Side chains at the interface of an antibody Fv and a PAAR domain protein

The target was a PAAR domain-containing protein from Cupriavidus, possibly a single domain of a longer chain. Its site was made of loops, with a proline- and methionine-containing stretch lying close to a lysine and exposed phenylalanines.

Target sequence: MKSPIRLGDALEYGGQVTSASPTMKFMSRPLARKGDSALCARHGSTTIAEGNGAFPDQDGRPVAMHHHRCACGCRLISSLQNVHIA

Starting Fv: VH: EVQLVESGGGLVQPGGSLRLSCAASGFTFSDFDIHWVRQAPGKGLEWVASIDNPRGSTYYADSVKGRFTISADTSKNTAYLQMNSLRAEDTAVYYCARDAEDEGDPSGYWGQGTLVTVSS VL: DIQMTQSPSSLSASVGDRVTITCRASQSVFIGLAWYQQKPGKAPKLLIYSASSLQSGVPSRFSGSRSGTDFTLTISSLQPEDFATYYCQQDLSLPWTFGQGTKVEIK

Computed backbone of the complex, before any changes:
Amino acid sequence: MKSPIRLGDALEYGGQVTSASPTMKFMSRPLARKGDSALCARHGSTTIAEGNGAFPDQDGRPVAMHHHRCACGCRLISSLQNVHIA
Amino acid sequence: EVQLVESGGGLVQPGGSLRLSCAASGFTFSDFDIHWVRQAPGKGLEWVASIDNPRGSTYYADSVKGRFTISADTSKNTAYLQMNSLRAEDTAVYYCARDAEDEGDPSGYWGQGTLVTVSS
Amino acid sequence: DIQMTQSPSSLSASVGDRVTITCRASQSVFIGLAWYQQKPGKAPKLLIYSASSLQSGVPSRFSGSRSGTDFTLTISSLQPEDFATYYCQQDLSLPWTFGQGTKVEIK
Repeated sequence: MKSPIRLGDALEYGGQVTSASPTMKFMSRPLARKGDSALCARHGSTTIAEGNGAFPDQDGRPVAMHHHRCACGCRLISSLQNVHIA
Repeated sequence: EVQLVESGGGLVQPGGSLRLSCAASGFTFSDFDIHWVRQAPGKGLEWVASIDNPRGSTYYADSVKGRFTISADTSKNTAYLQMNSLRAEDTAVYYCARDAEDEGDPSGYWGQGTLVTVSS
Repeated sequence: DIQMTQSPSSLSASVGDRVTITCRASQSVFIGLAWYQQKPGKAPKLLIYSASSLQSGVPSRFSGSRSGTDFTLTISSLQPEDFATYYCQQDLSLPWTFGQGTKVEIK
């Protein structure tokens, strides 16, 4: 399983995730979902376009994973890649 | 060292009220969620309520919605659980707990608990 | 809500035995799974966090593992102080949910 995306995680060309789940957190940072907002350094305001359907939050929205894309086409970079390898 | 100390438990009649306190030390209180978890005598663990201190949001188990209110005073590093309209099934030891921090401050810091007994 | 199904409900074992306890989550919780030990009259004590990370001060005979939504607590060589009740908990999503517990008793 690839690592989930959290609030504040980066986009591949700069920027960060700006909204996330109200009820799902890992290590104090909320998990981002398909449809959550992001600011891309290249493209400005955008939304997360992909998520893992096997991993929903309580609203049924899929959690976004490492390398899932925003609507602008840029990929998300998880801050948790080292933790799940432990 | 992270510490959480619960207080305010006691004996109360059905329909009564109590306020529990969770005094925190050893971490930046306003950065962490605080949770209340209870354990009825001889039973398992049940989540009751949470406060997201960074964002101010509160969350409740269905069994306590409308009767219990979680709050926090960051100037005192203290969380509270106001329990109204108490019922016999609310009898339990109440623990407060803190979330993990990113990269090396693990979850699962719990206080020692405070007993609430709701009895006629 | 994410249900945590813990098994067995109880087991009997001798000092020196290898003990395994399992938990299954009803959906993905990533690695947001903790294991606790509880003795009568005491608060739960954290053993394992993030599925497999050993809490500071916990003996290395305790270990945790994950395979998908299946989680295992292992005690490699049971000691007299390990007779207690053990709980799993998912802490990824509110509401937090716990397994029903496993009582480990002296055979």

Numbering runs sequentially along each chain. H: and L: mark the binder's heavy and light chains, and unprefixed residues belong to the target. All structures and outcomes here were computed, and none was measured.

In the starting model, H:D33 and H:D52 formed salt bridges with K25, while L:F30 and L:L92 lay against F26 and F55. The backbones of L:L92 and L:L94 hydrogen-bonded to those of K25 and T23. Each variant was built on the current lead, initially this design, and compared with it.

In the presence of L:S93F, predicted binding was greatly diminished. The serine in CDR-L3 had rested against M24, and with phenylalanine the complex could not be modelled reliably. Since both neighbours of this position made backbone hydrogen bonds to the target, a bulky ring may have disturbed a closely fitted segment. The mutation was dropped.

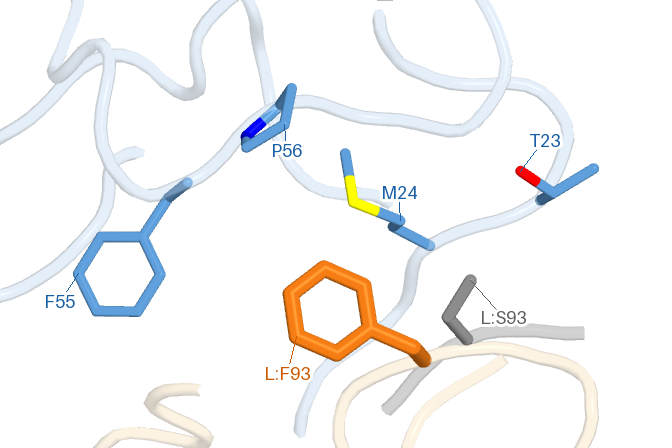
L:S93F is shown near T23, M24, F55 and P56, with the old side chain gray, the new one orange and target residues blue. The close-ups each come from a single predicted structure, whose polar contacts are dashed; a bond that most other predictions lack is treated as absent in the text.

For L:S28F, the computed outcome was positive for binding. The serine in CDR-L1 had touched F55, and the phenylalanine kept that contact while also reaching M1. An aromatic ring offers much more nonpolar surface than serine, which probably suited these hydrophobic partners. This variant became the current lead.

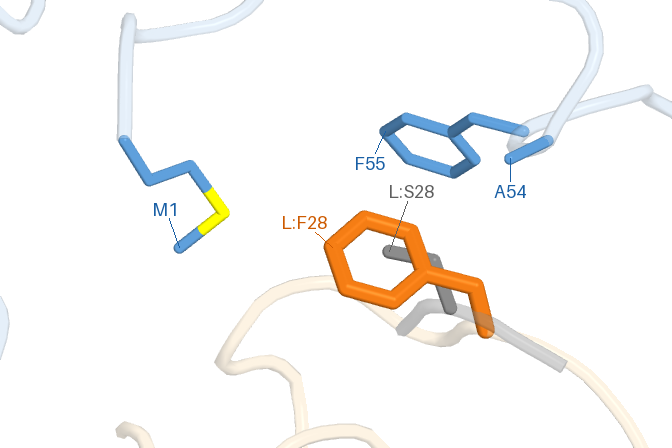
L:S28F is shown with M1, A54 and F55.

The variant combining H:D99E, H:D102E and L:I31P was predicted to be a far weaker binder than the current lead. In CDR-H3, H:D99 had only grazed K25 and S28, whereas H:D102 had formed a salt bridge with R6 and touched M27. L:I31 had leaned on F26. No dependable complex emerged after the changes. Proline could have strained CDR-L1, or the longer acids could have fitted poorly, but the causes could not be separated. None was kept.

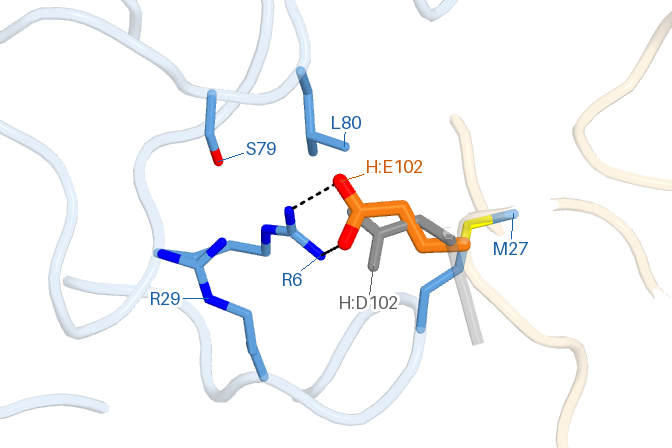
H:D102E is shown with R6, M27, R29, S79 and L80.

With L:I31F alone, modelled binding fell sharply. Isoleucine had met F26, but the phenylalanine variant had no trustworthy placement on the target. Hydrophobicity was therefore not sufficient here, and the position seemed to depend on side-chain shape. The isoleucine stayed.

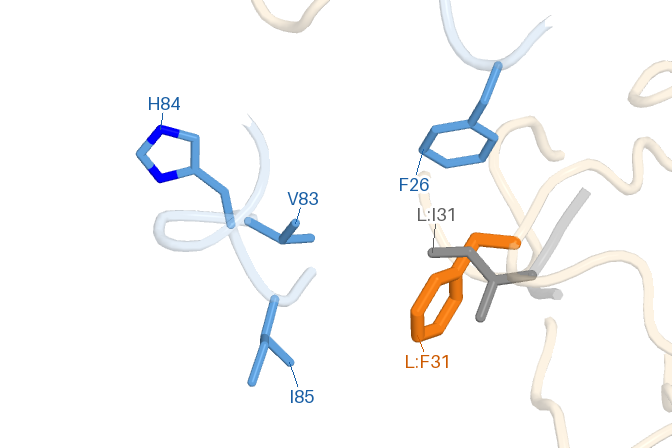
L:I31F is shown with F26, V83, H84 and I85.

The computed outcome of L:S50T was flat for binding. This CDR-L2 serine had only brushed F26 and M27, while threonine, with its extra methyl group, made firmer contact with F26. So small an addition at the margin apparently counted for little, and it was not adopted.

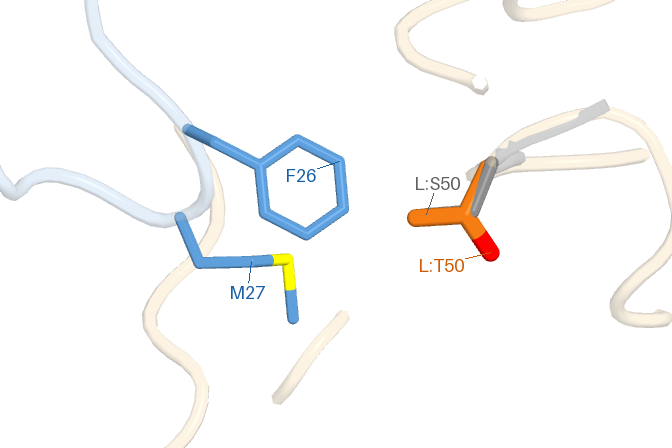
L:S50T is shown with F26 and M27.

The variant carrying H:F32Y, L:F28S and L:Q55E was a weaker binder than the current lead in the prediction. H:F32 in CDR-H1 had skimmed S28, the tyrosine had no persistent partner, and neither L:Q55 nor its replacement engaged the target. The return to L:S28 preserved contact with F55 but gave up M1. Elsewhere, H:R55 gained a hydrogen bond to the S28 backbone and L:L92 reached L31, while H:Y59 lost its contact with T23. Removing the ring was a plausible cause, given its earlier benefit, although it was not isolated here. The lead was unchanged.

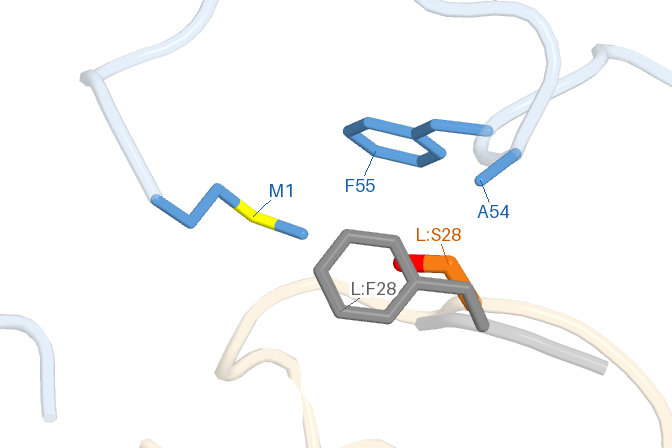
L:F28S is shown with M1, A54 and F55.

In the presence of L:F30Y, predicted binding appeared essentially unaffected. The CDR-L1 phenylalanine sat among M1, P4, F26, F55 and I85, and tyrosine retained all these partners. The ring seemed to do the work, with the hydroxyl tolerated but adding nothing evident. Phenylalanine was retained.

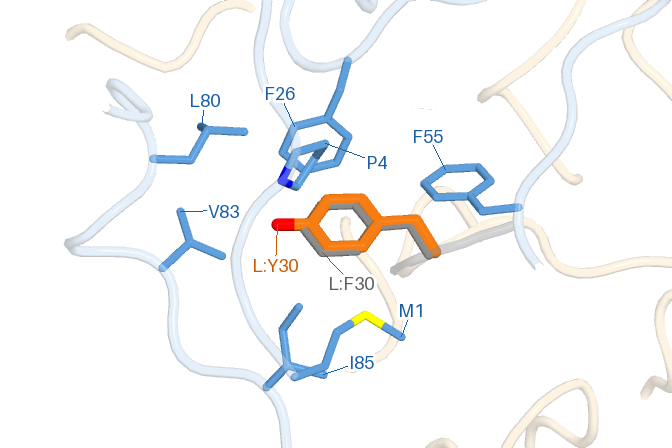
L:F30Y is shown with M1, P4, F26, F55, L80, V83 and I85.

For H:D99E, H:A100S and L:F28S together, the computed outcome was strongly negative. Beforehand, H:D99 had been marginal to the interface, H:A100 had touched M27 and hydrogen-bonded through its backbone to S28, and L:F28 had covered M1 and F55. The new complex was too uncertain to interpret, and the set was discarded. H:D99E had now appeared in two such variants, which made it suspect without establishing it as the cause.

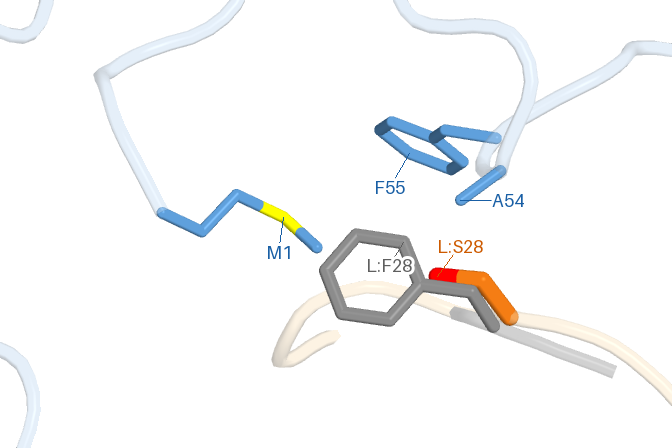
L:F28S is shown beside M1, A54 and F55.

The L:Y49H variant was predicted to bind about as well as the current lead. This framework tyrosine had lain against M27, whereas the smaller, more polar histidine held no consistent contact. That contact was presumably dispensable, but the mutation offered no gain and was left out.

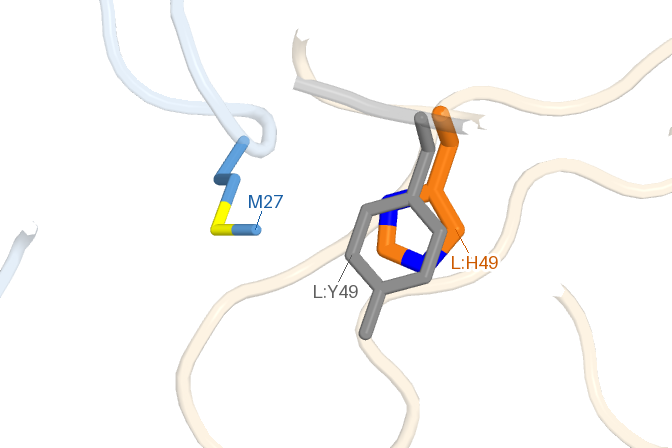
L:Y49H is shown with M27.

With L:F30I, predicted binding was severely diminished. Phenylalanine had filled the hydrophobic patch around P4, F26 and F55, and isoleucine yielded no credible docked structure. Together with the tolerance of tyrosine, this suggested that the patch needed a broad, flat ring that a shorter, branched side chain could not replace. L:F30 remained.

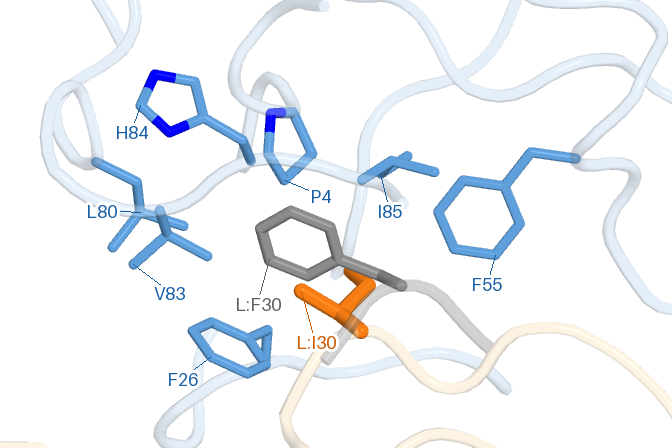
L:F30I is shown with P4, F26, F55, L80, V83, H84 and I85.

For H:E101D, H:D102E and L:L92I together, the computed outcome was favorable. H:D101, like the glutamate before it, only skirted M27 and S28. H:E102 gave up the R6 salt bridge and the M27 contact, and lay against R29 instead. In CDR-L3, L:I92 kept M24, F26, F55 and the backbone bond to K25, and added L31.

Around them, L:Q27 settled against P56, L:F30 reached S3 and L:R66 reached M1, while H:D33 packed less closely on K25 and H:A100 lost its bond to S28. A snugger light-chain fit may have outweighed these losses, though no single mutation could be credited. All three entered the current lead, which also showed that H:D102E could be accommodated.

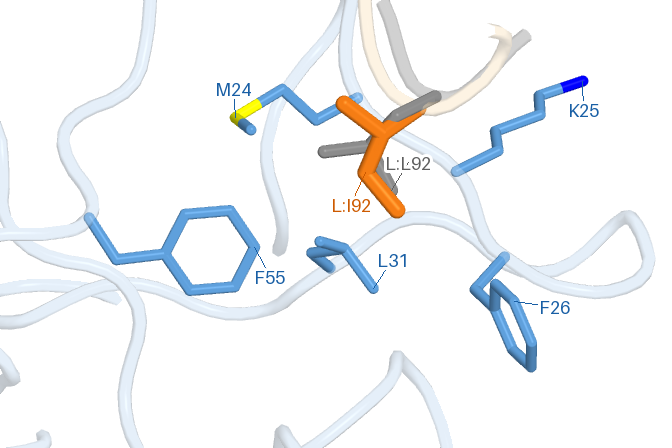
L:L92I is shown with M24, K25, F26, L31 and F55.

The L:G32Y variant was modelled as a much weaker binder than the current lead. The CDR-L1 glycine had scarcely met F26, while tyrosine pressed against both P4 and F26. H:A100 regained contact with M27 and S28, but L:F30 lost S3, L:Q27 loosened from P56, and H:Y59 no longer lay against P22. The added bulk may have shifted the Fv out of its better fit, so glycine was kept.

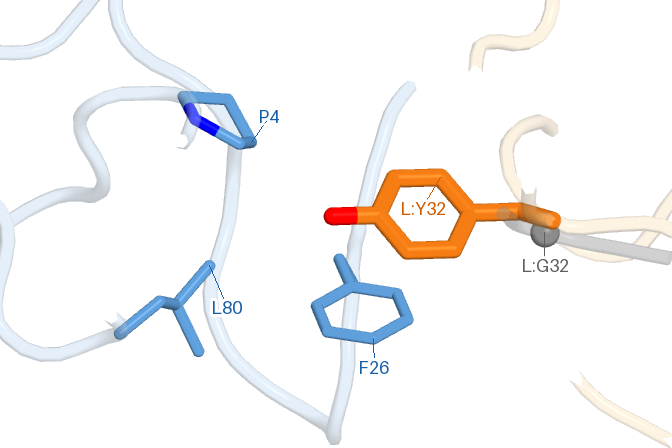
L:G32Y is shown with P4, F26 and L80.

In the presence of L:Q27I, L:I31M and L:G32L, computed binding dropped steeply. Isoleucine could not reproduce the hydrogen bond from L:Q27 to the P56 backbone and hardly reached that residue. L:M31 and L:L32 both touched F26, but L:I92 lost it, and the contacts of L:F30 with S3 and L:R66 with M1 disappeared. Crowding around F26 would agree with the L:G32Y result, though the missing hydrogen bond could also have mattered. The set was not carried forward.

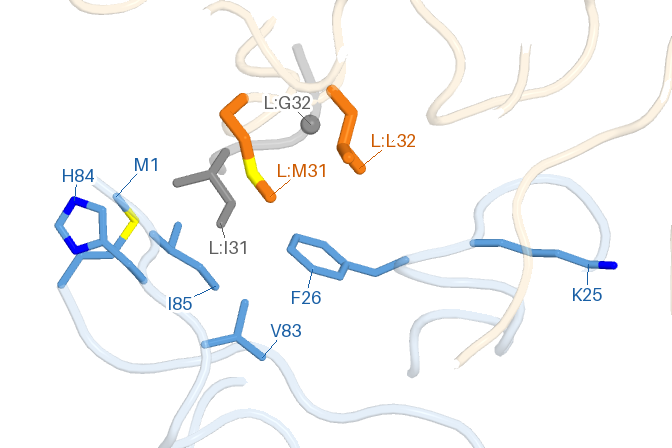
L:I31M and L:G32L are shown with M1, K25, F26, V83, H84 and I85.

For H:Y59D, the computed outcome was about neutral. The CDR-H2 tyrosine had hydrogen-bonded to the P22 backbone and covered P22 and T23, which the short aspartate only just reached. L:I92 also lost M24. The contacts did not explain why these losses cost so little. Tyrosine stayed in the lead.

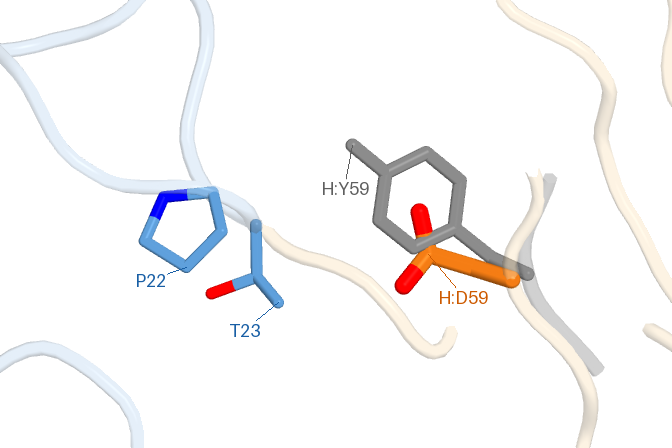
H:Y59D is shown with P22 and T23.

The variant with H:G104S, L:I31H and L:S50R was predicted to bind far more weakly than the current lead. H:S104 lost the glycine's faint contact with M27, L:H31 still touched F26, and L:R50 extended to M27. H:E102 moved from R29 to M27, and H:A100 recovered its bond to S28. Placing polar or charged groups against the hydrophobic F26 and M27 may have been costly, but no mutation was tested separately, and all were set aside.

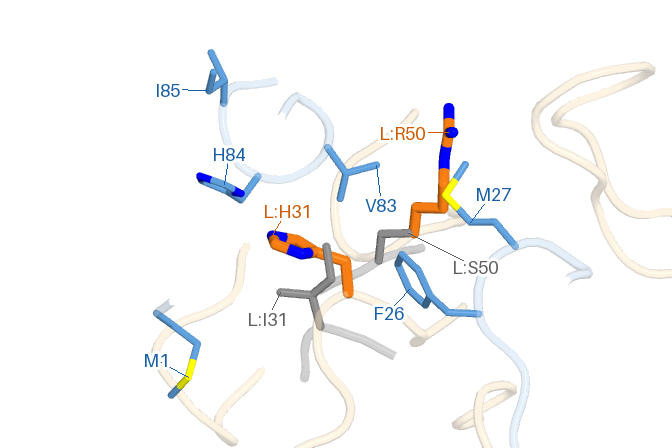
L:I31H and L:S50R are shown with M1, F26, M27, V83, H84 and I85.

With L:P95L, predicted binding was enhanced. The CDR-L3 proline had barely reached Q58, whereas leucine lay against it. H:R55 also gained contact with P22 and hydrogen bonds to the backbones of S21 and P22, while H:Y59 stopped packing against P22, and L:I92 and L:S93 lost M24. Leucine's longer reach, perhaps helped by a less constrained backbone, may have allowed a better seating of the Fv. The mutation was kept.

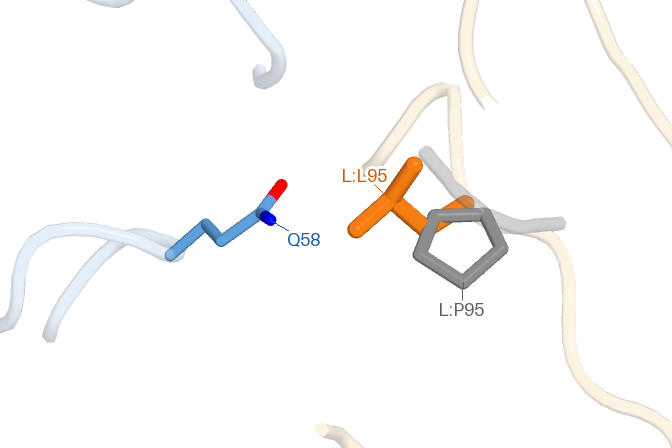
L:P95L is shown with Q58.

That variant was the best design overall. It carried H:E101D, H:D102E, L:S28F, L:L92I and L:P95L, had a confidently modelled interface, and was predicted to bind far better than the starting Fv.

Final Fv: VH: EVQLVESGGGLVQPGGSLRLSCAASGFTFSDFDIHWVRQAPGKGLEWVASIDNPRGSTYYADSVKGRFTISADTSKNTAYLQMNSLRAEDTAVYYCARDADEEGDPSGYWGQGTLVTVSS VL: DIQMTQSPSSLSASVGDRVTITCRASQFVFIGLAWYQQKPGKAPKLLIYSASSLQSGVPSRFSGSRSGTDFTLTISSLQPEDFATYYCQQDISLLWTFGQGTKVEIK

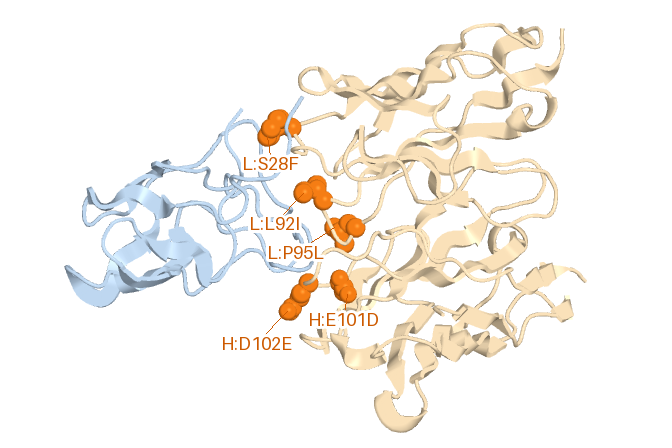
The whole final complex is shown with the target pale blue, the binder pale orange and the side chains that differ from the start as orange spheres.

Overall, the predictions favored well-fitted nonpolar cover for M1, P4, F26 and F55. This meant an aromatic ring at L:30, phenylalanine at L:28, and isoleucine at L:31, with leucine at L:95 reaching Q58. Isoleucine at L:92 was favored as part of a set with H:D101 and H:E102. Polar contacts framed this core in the final model: H:D33 and H:D52 paired with K25, backbone bonds joined CDR-L3 to T23 and K25 and CDR-H3 to S28, and L:Q27 bonded to the P56 backbone. The acids at K25 were never varied, so their importance remained an inference.

The predictions tolerated the changes tried singly at L:49, L:50 and H:59 without rewarding them. They disfavored loss of the ring at L:30, bulky replacements for L:G32 or L:S93, and every variant that replaced L:I31 or lengthened H:D99, although the latter was only changed in combination. Above all, they argued against crowding more side chain around F26, and favored extending hydrophobic contact outward toward M1 and Q58.